# Antibody Fv variants against a DUF1828 domain-containing protein

The target is a DUF1828 domain-containing protein from Carnobacteriaceae: MAQRNSLDNKVKNTTKYSYIVDCIDKQVHLLVDARDVFYNADDEIDCPLDVVLRKNNYTLQDLMNWDAREIRFIQIIDGNETILNSFSLDVNL

The starting Fv, numbered sequentially along each chain (H: heavy, L: light, with target residues unprefixed): VH: QITLKESGPTLVKPTQTLTLTCTFSGFSFKNPFVTISWIRQPPGKALEWLASIYAKDGKVYNPSLKSRLTVTKDTSKNQVVLTMTNMDPVDTATYYCARFDMGYADYWGQGTLVTVSS VL: DIQMTQSPSSLSTSVGDRVTITCRASQDINKYVAWYQQKPGKAPKLLIYDASTLQSGVASRFSGSGSGTDFTFTISSLQPEDVATYFCQQYYSPYYTFGQGTKLEIK

Predicted complex (target, then binder):
Amino acid sequence: MAQRNSLDNKVKNTTKYSYIVDCIDKQVHLLVDARDVFYNADDEIDCPLDVVLRKNNYTLQDLMNWDAREIRFIQIIDGNETILNSFSLDVNL
Amino acid sequence: QITLKESGPTLVKPTQTLTLTCTFSGFSFKNPFVTISWIRQPPGKALEWLASIYAKDGKVYNPSLKSRLTVTKDTSKNQVVLTMTNMDPVDTATYYCARFDMGYADYWGQGTLVTVSS
Amino acid sequence: DIQMTQSPSSLSTSVGDRVTITCRASQDINKYVAWYQQKPGKAPKLLIYDASTLQSGVASRFSGSGSGTDFTFTISSLQPEDVATYFCQQYYSPYYTFGQGTKLEIK
Repeated sequence: MAQRNSLDNKVKNTTKYSYIVDCIDKQVHLLVDARDVFYNADDEIDCPLDVVLRKNNYTLQDLMNWDAREIRFIQIIDGNETILNSFSLDVNL
Repeated sequence: QITLKESGPTLVKPTQTLTLTCTFSGFSFKNPFVTISWIRQPPGKALEWLASIYAKDGKVYNPSLKSRLTVTKDTSKNQVVLTMTNMDPVDTATYYCARFDMGYADYWGQGTLVTVSS
Repeated sequence: DIQMTQSPSSLSTSVGDRVTITCRASQDINKYVAWYQQKPGKAPKLLIYDASTLQSGVASRFSGSGSGTDFTFTISSLQPEDVATYFCQQYYSPYYTFGQGTKLEIK
């Protein structure tokens, strides 16, 4: 076991991403595969929601069945959360 | 009725920049689930996905072509524009725009053949 | 980078025959495969999505199956109008990839 790495672990930043779906009476947390996170042409961090749904074994119909109201894309660095984007789901498709 | 149509030059010279416009109707680009993608097909060969643009300005580029591609939208005109720099004869293909519904293309434009030659 | 390997590359068979085309993904892609028909000089037409779901307005002789890495497209009884090239496409990743295509002909 590498005892000397305890301080190194505290210095290393870990960056994780998540989507959170806000429904009337619950929140659904979606795992984000870091391989699907990229900088778009405007230098903004992005991850396509349809890919995230598929990799969590959900569909667009699941969002509708949950009566989802808002979806937030979250960056997590050392436990600190930043909302990168949010979507309102009140628009008819 | 959902439609998409590609427009732009059919002949470009090597090194020139190609600009193609996709004009669509029958759906709104305000919908966060709307995506429009560009796909090309060299004569007699497989389809190659180039780029996707989402209603919220998210853009995904084919990694092998990323340095040459720009995709933009104009929601007031129902248009998506593809720009591809430094064209080469190997880029000769039919270029399609298509609407993607959760990752698969349910509506396609008719395509436009772009020939790259001296 | 997810590769889609389609087979056979071409197929010649008779009206009324059962046709089977396969795609193999280079990694597990769940059910996220679509199948397209493309006639000469035309844009592709979506036939099947999510491996087995038939697109609205598509004839019931077309079907699909599979999950994970191995996917099959079937025409239960070949008709003259089915002469076309058929492609699979994965959308497990935002970097969409297509199979090389299967050219189907009637002998």

All structures here are computed, and each effect on binding is assessed from the modelled interface rather than measured.

## Step 1: L:Y92F

L:Y92F leaves predicted binding about level with the starting design, our first baseline. Both rings rest against K55 from CDR-L3, so the tyrosine hydroxyl appears dispensable. The baseline stays as it is whenever a change brings no predicted gain.

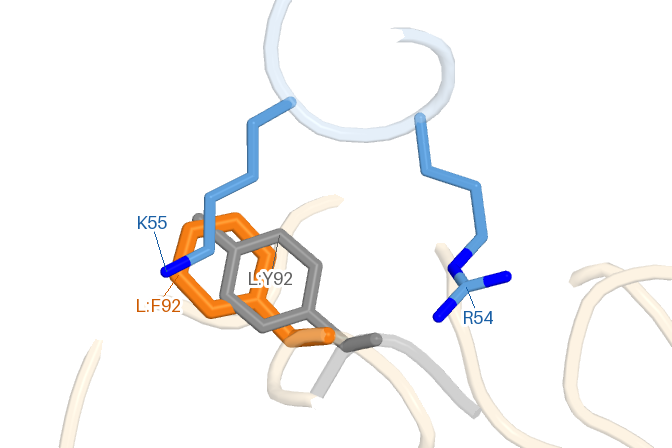
L:Y92F near R54 and K55, with the old side chain gray, the new one orange and target residues blue. Here and below, any dashes link polar atoms that lie close in one sampled model; only those that persist from model to model count as bonds in the text.

## Step 2: H:D57K

H:D57K is computed to be neutral. Neither aspartate nor lysine at this CDR-H2 position keeps a consistent contact with the target, which probably explains why even a charge reversal matters so little.

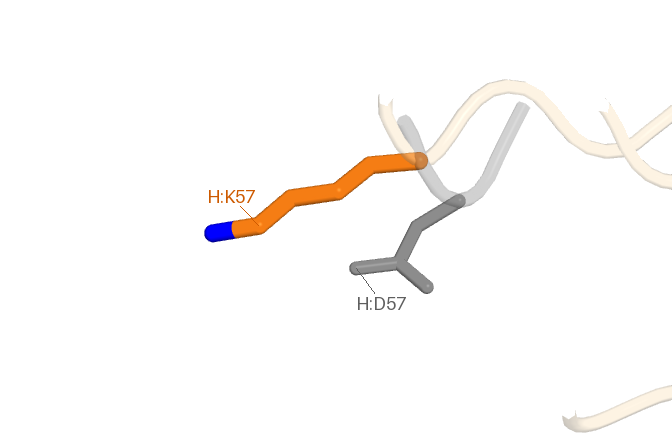
H:D57K, with no target residue near enough to draw.

## Step 3: H:N31F

With H:N31F, predicted binding is essentially unchanged. This CDR-H1 residue trades contact with L93 for contact with M64, while neighboring H:P32 picks up L89. The contacts gained and lost may roughly balance.

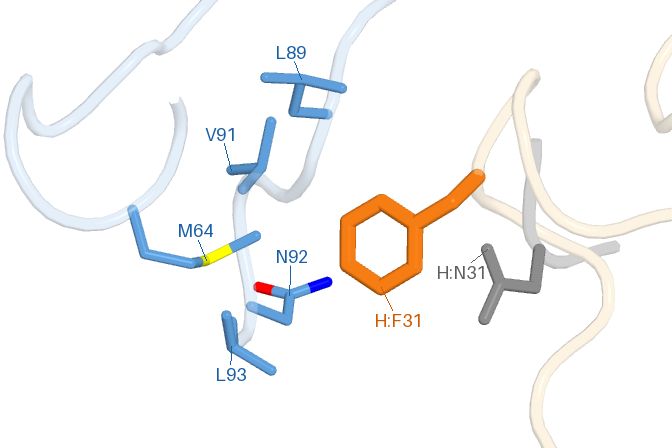
H:N31F with target residues M64, L89, V91, N92 and L93.

## Step 4: L:N30H

L:N30H makes no appreciable difference to predicted binding. In CDR-L1, asparagine only grazes N57, whereas histidine hydrogen-bonds to it. Polar groups give up bonds to water when they pair, which may cancel the benefit here.

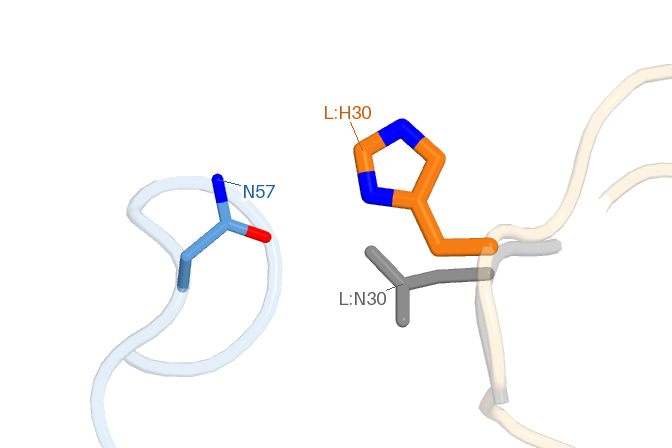
L:N30H beside target residue N57.

## Step 5: L:Y91F

The L:Y91F variant is a comparable predicted binder to the baseline. Either CDR-L3 residue lies against R54 and hydrogen-bonds to it through the binder's backbone. Neither interaction requires the hydroxyl that phenylalanine lacks.

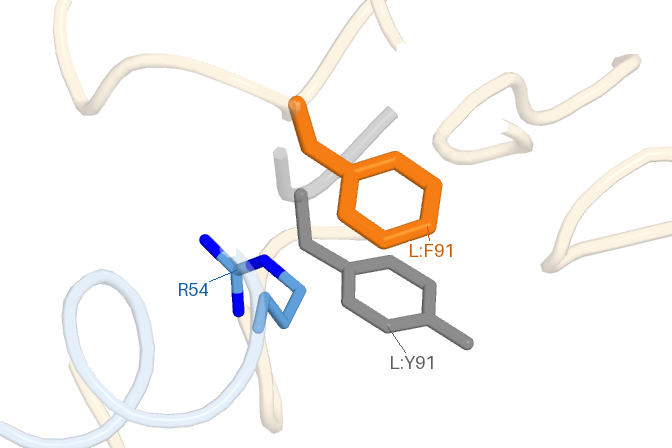
L:Y91F beside target residue R54.

## Step 6: L:Y92L

L:Y92L is neither a predicted gain nor a loss. Leucine keeps the contact with K55, and H:P32 gains one with L89. Since tyrosine, phenylalanine and leucine fare alike, a nonpolar surface beside the lysine seems sufficient, aromatic or not.

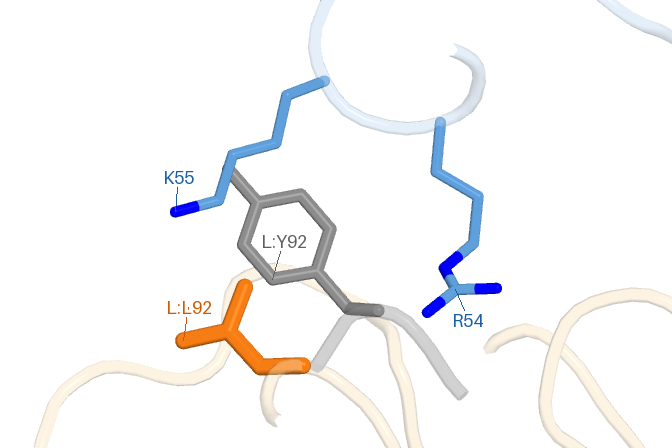
L:Y92L with target residues R54 and K55.

## Step 7: H:D57Y

Predicted binding holds steady with H:D57Y. Tyrosine reaches P48, where aspartate has no lasting partner. Aromatic rings often pair well with proline, but this contact seems to add little, and the starting design remains the baseline.

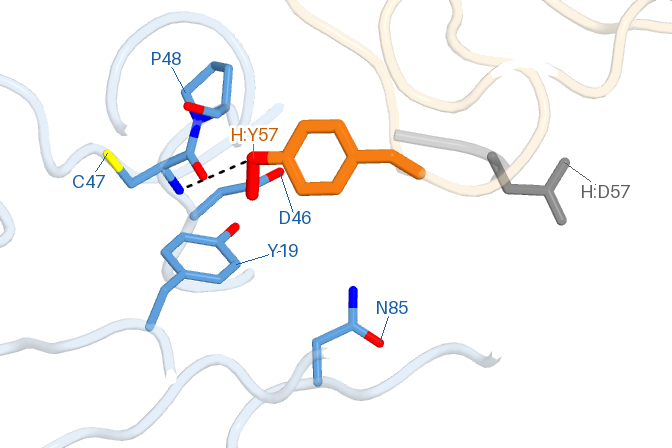
H:D57Y near Y19, D46, C47, P48 and N85, with the old binder superimposed on the new pose.

## Step 8: L:Y32E

L:Y32E is predicted to weaken binding. The CDR-L1 tyrosine lies against R54 and hydrogen-bonds to its backbone. With glutamate, the complex cannot be modelled reliably, so the new contacts are unknown. Losing the tyrosine's interactions is a plausible cause, and the baseline keeps it.

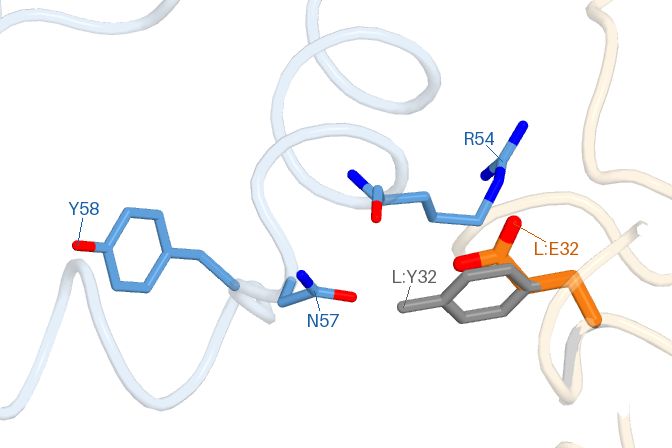
L:Y32E superimposed on the earlier design's pose, near R54, N57 and Y58.

## Step 9: H:F33L

H:F33L is predicted to boost binding and enters the baseline. Phenylalanine in CDR-H1 touches L49, L60, L63 and L89. Leucine keeps L49 and L60 but exchanges the others for D50 and L53, while H:P32 gains L49 and L89.

Both side chains are hydrophobic, so shape is the likely difference. The smaller, branched leucine may fit this leucine-rich helical surface more closely and let the adjacent proline settle in.

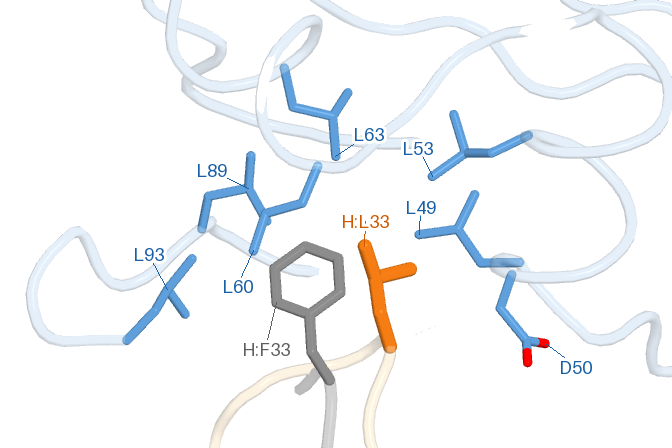
H:F33L among target residues L49, D50, L53, L60, L63, L89 and L93.

## Step 10: L:Y91D

L:Y91D is computed to be unfavorable against the new baseline. Aspartate retains the backbone hydrogen bond to R54 and replaces the ring's packing with a salt bridge. Elsewhere, contacts appear between H:K59 and A41, L:Y32 and K55, and L:Y92 and R35. However, H:Y54 loses both its hydrogen bond and its packing with D50, and H:P32 leaves L49.

Because phenylalanine is tolerated in step 5, the ring may help seat the wider interface in a way a salt bridge cannot. Tyrosine stays.

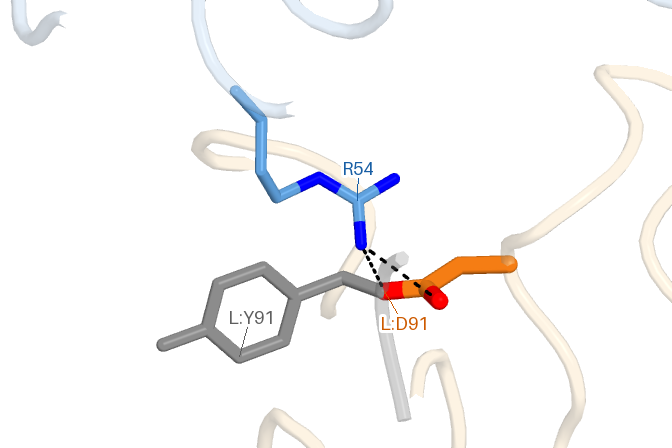
L:Y91D beside target residue R54.

## Step 11: H:L33K

H:L33K brings a large predicted loss. Leucine sits among L49, D50, L53 and L60, while the lysine variant has no trustworthy placement from which to read contacts. Burying a charge in this mostly nonpolar patch is probably costly, even with D50 nearby. Leucine is retained.

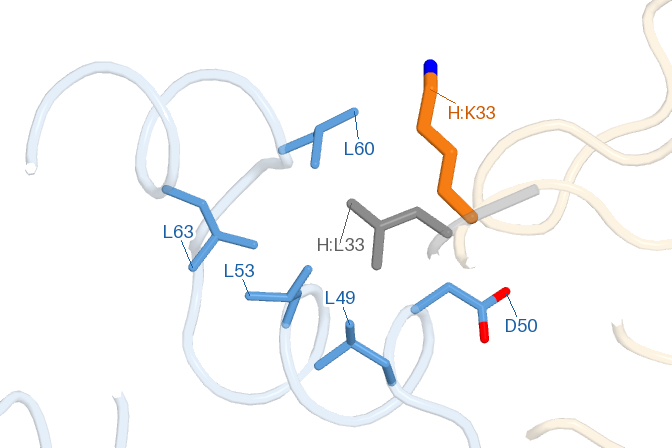
H:L33K with target residues L49, D50, L53, L60 and L63.

## Step 12: H:G58T

H:G58T is predicted to strengthen binding greatly and joins H:F33L in the baseline. The CDR-H2 glycine hardly reaches D46, on a target strand. Threonine both presses against D46 and hydrogen-bonds to it, and L:P94 gains contact with D36. A short, branched hydroxyl side chain plausibly suits this spot by filling space and engaging the carboxylate with little flexibility to lose.

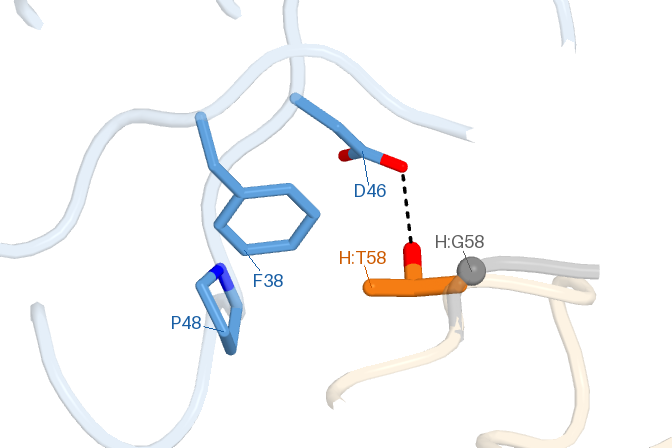
H:G58T with target residues F38, D46 and P48.

## Step 13: H:G103L

The H:G103L variant is a far poorer predicted binder and is set aside. Glycine in CDR-H3 only brushes D50 and R54, whereas leucine contacts D50, V51 and R54. In addition, H:Y61 meets A41, H:M102 lies against R54, and L:D50 forms a salt bridge with R54. Yet L:Y91 loses its backbone hydrogen bond to that arginine, and L:P94 loses D36.

The added bulk probably disturbs how R54 sits between the chains. A glycine that touches little can still matter by leaving room.

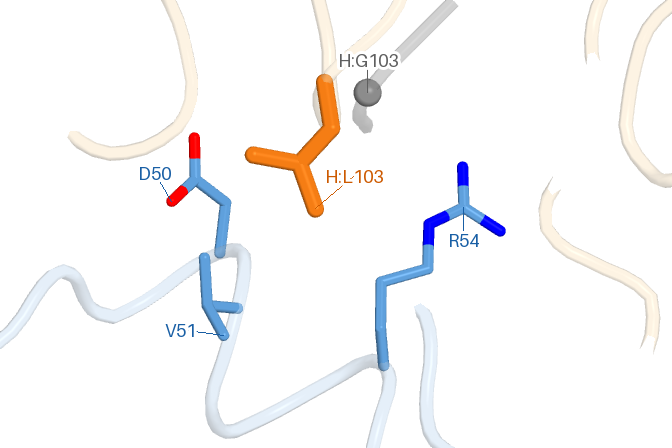
H:G103L with target residues D50, V51 and R54.

## Step 14: H:P32Y

H:P32Y is predicted to diminish binding, so proline remains. In the current baseline this CDR-H1 residue touches L93, while tyrosine meets F87 and L89 instead. These contacts alone do not explain the loss, though proline's rigidity may help shape the loop.

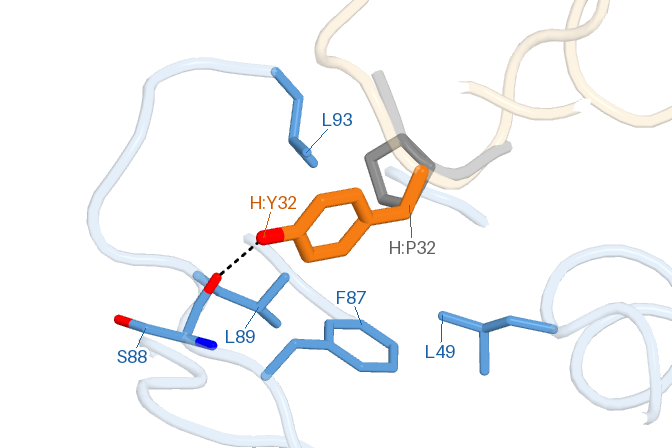
H:P32Y with target residues L49, F87, S88, L89 and L93.

## Step 15: H:M102F

H:M102F is computed to be strongly unfavorable and is dropped. The CDR-H3 methionine rests on D50 and uses its backbone to hydrogen-bond to R54. Phenylalanine preserves both interactions and adds packing with L53, R54 and T59, so the contacts offer no clear cause. Perhaps a rigid ring fits less comfortably than a flexible chain.

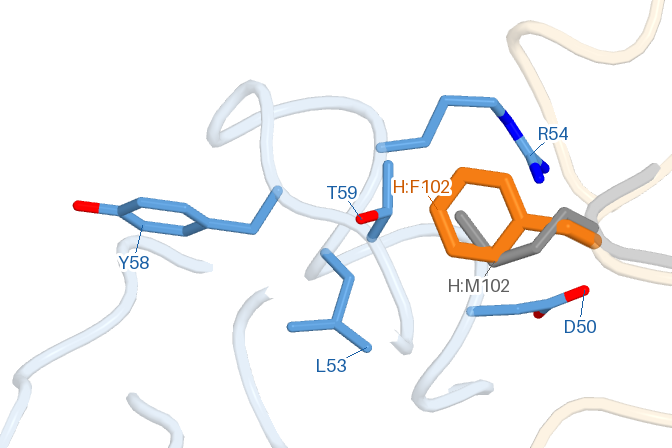
H:M102F with target residues D50, L53, R54, Y58 and T59.

## Step 16: H:T58Q

H:T58Q gives a predicted loss, and the baseline keeps threonine. Glutamine maintains the packing and hydrogen bond with D46 and adds a hydrogen bond to the backbone of C47. Nothing in those contacts accounts for the result, but immobilizing a longer side chain may cost more than the added bond returns.

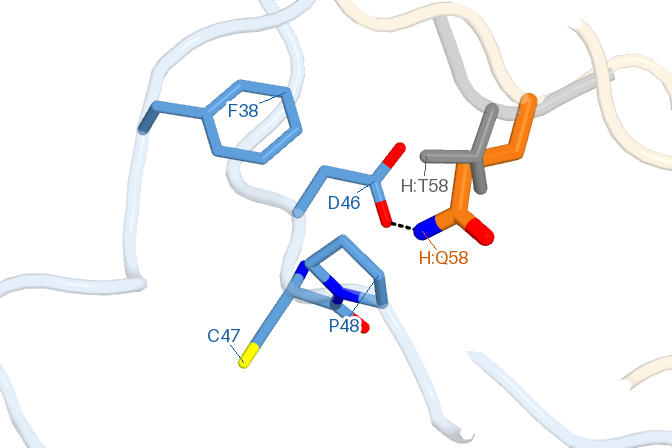
H:T58Q with target residues F38, D46, C47 and P48.

## Step 17: H:T35N

H:T35N yields a better predicted binder and is carried forward. Threonine at this CDR-H1 position has no persistent target contact, and asparagine only skims D50. Elsewhere, H:T58 gains contact with P48, and framework residue H:K66 hydrogen-bonds to the backbone of Y39. The benefit may therefore be indirect, arising from how the heavy chain sits.

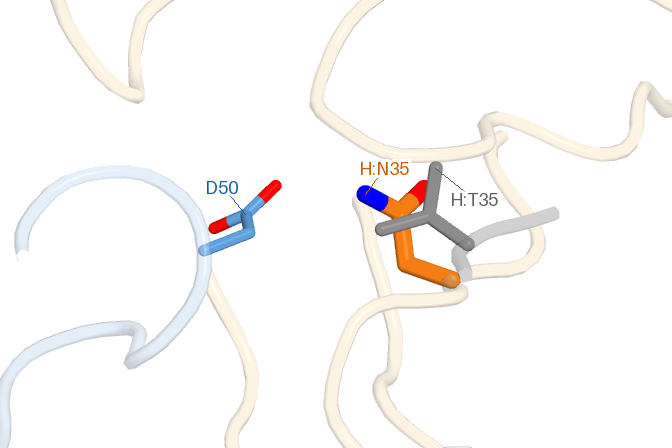
H:T35N beside target residue D50.

## The design with H:F33L, H:T35N and H:G58T

The best design of the series combines these changes. Its interface is modelled with confidence, and it is a far better predicted binder than the start.

Its sequence is: VH: QITLKESGPTLVKPTQTLTLTCTFSGFSFKNPLVNISWIRQPPGKALEWLASIYAKDTKVYNPSLKSRLTVTKDTSKNQVVLTMTNMDPVDTATYYCARFDMGYADYWGQGTLVTVSS VL: DIQMTQSPSSLSTSVGDRVTITCRASQDINKYVAWYQQKPGKAPKLLIYDASTLQSGVASRFSGSGSGTDFTFTISSLQPEDVATYFCQQYYSPYYTFGQGTKLEIK

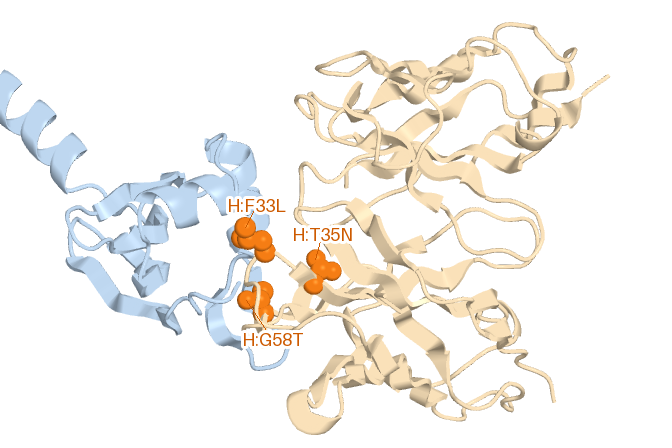
The whole final complex, with the target pale blue, the binder pale orange and side chains that differ from the start as orange spheres.

## What this target wants from a binder

At the hydrophobic surface around L49, L53 and L60, the predictions favor a compact nonpolar residue, H:L33, with H:P32 beside it. Near the acidic residues they favor neutral polar side chains: H:T58 hydrogen-bonds to D46, H:Y54 does the same with D50, and H:N35 lies close to D50.

Around R54, they favor aromatic rings at L:Y32 and L:Y91, the flexible H:M102 and the space left by H:G103. By contrast, H:N31, H:D57, L:N30 and L:Y92 tolerate the changes tried.

The predictions argue against lysine in the leucine patch, acids in place of the rings beside R54, a longer side chain at H:T58, and extra bulk at H:P32, H:M102 or H:G103. An added contact is best judged together with what it displaces.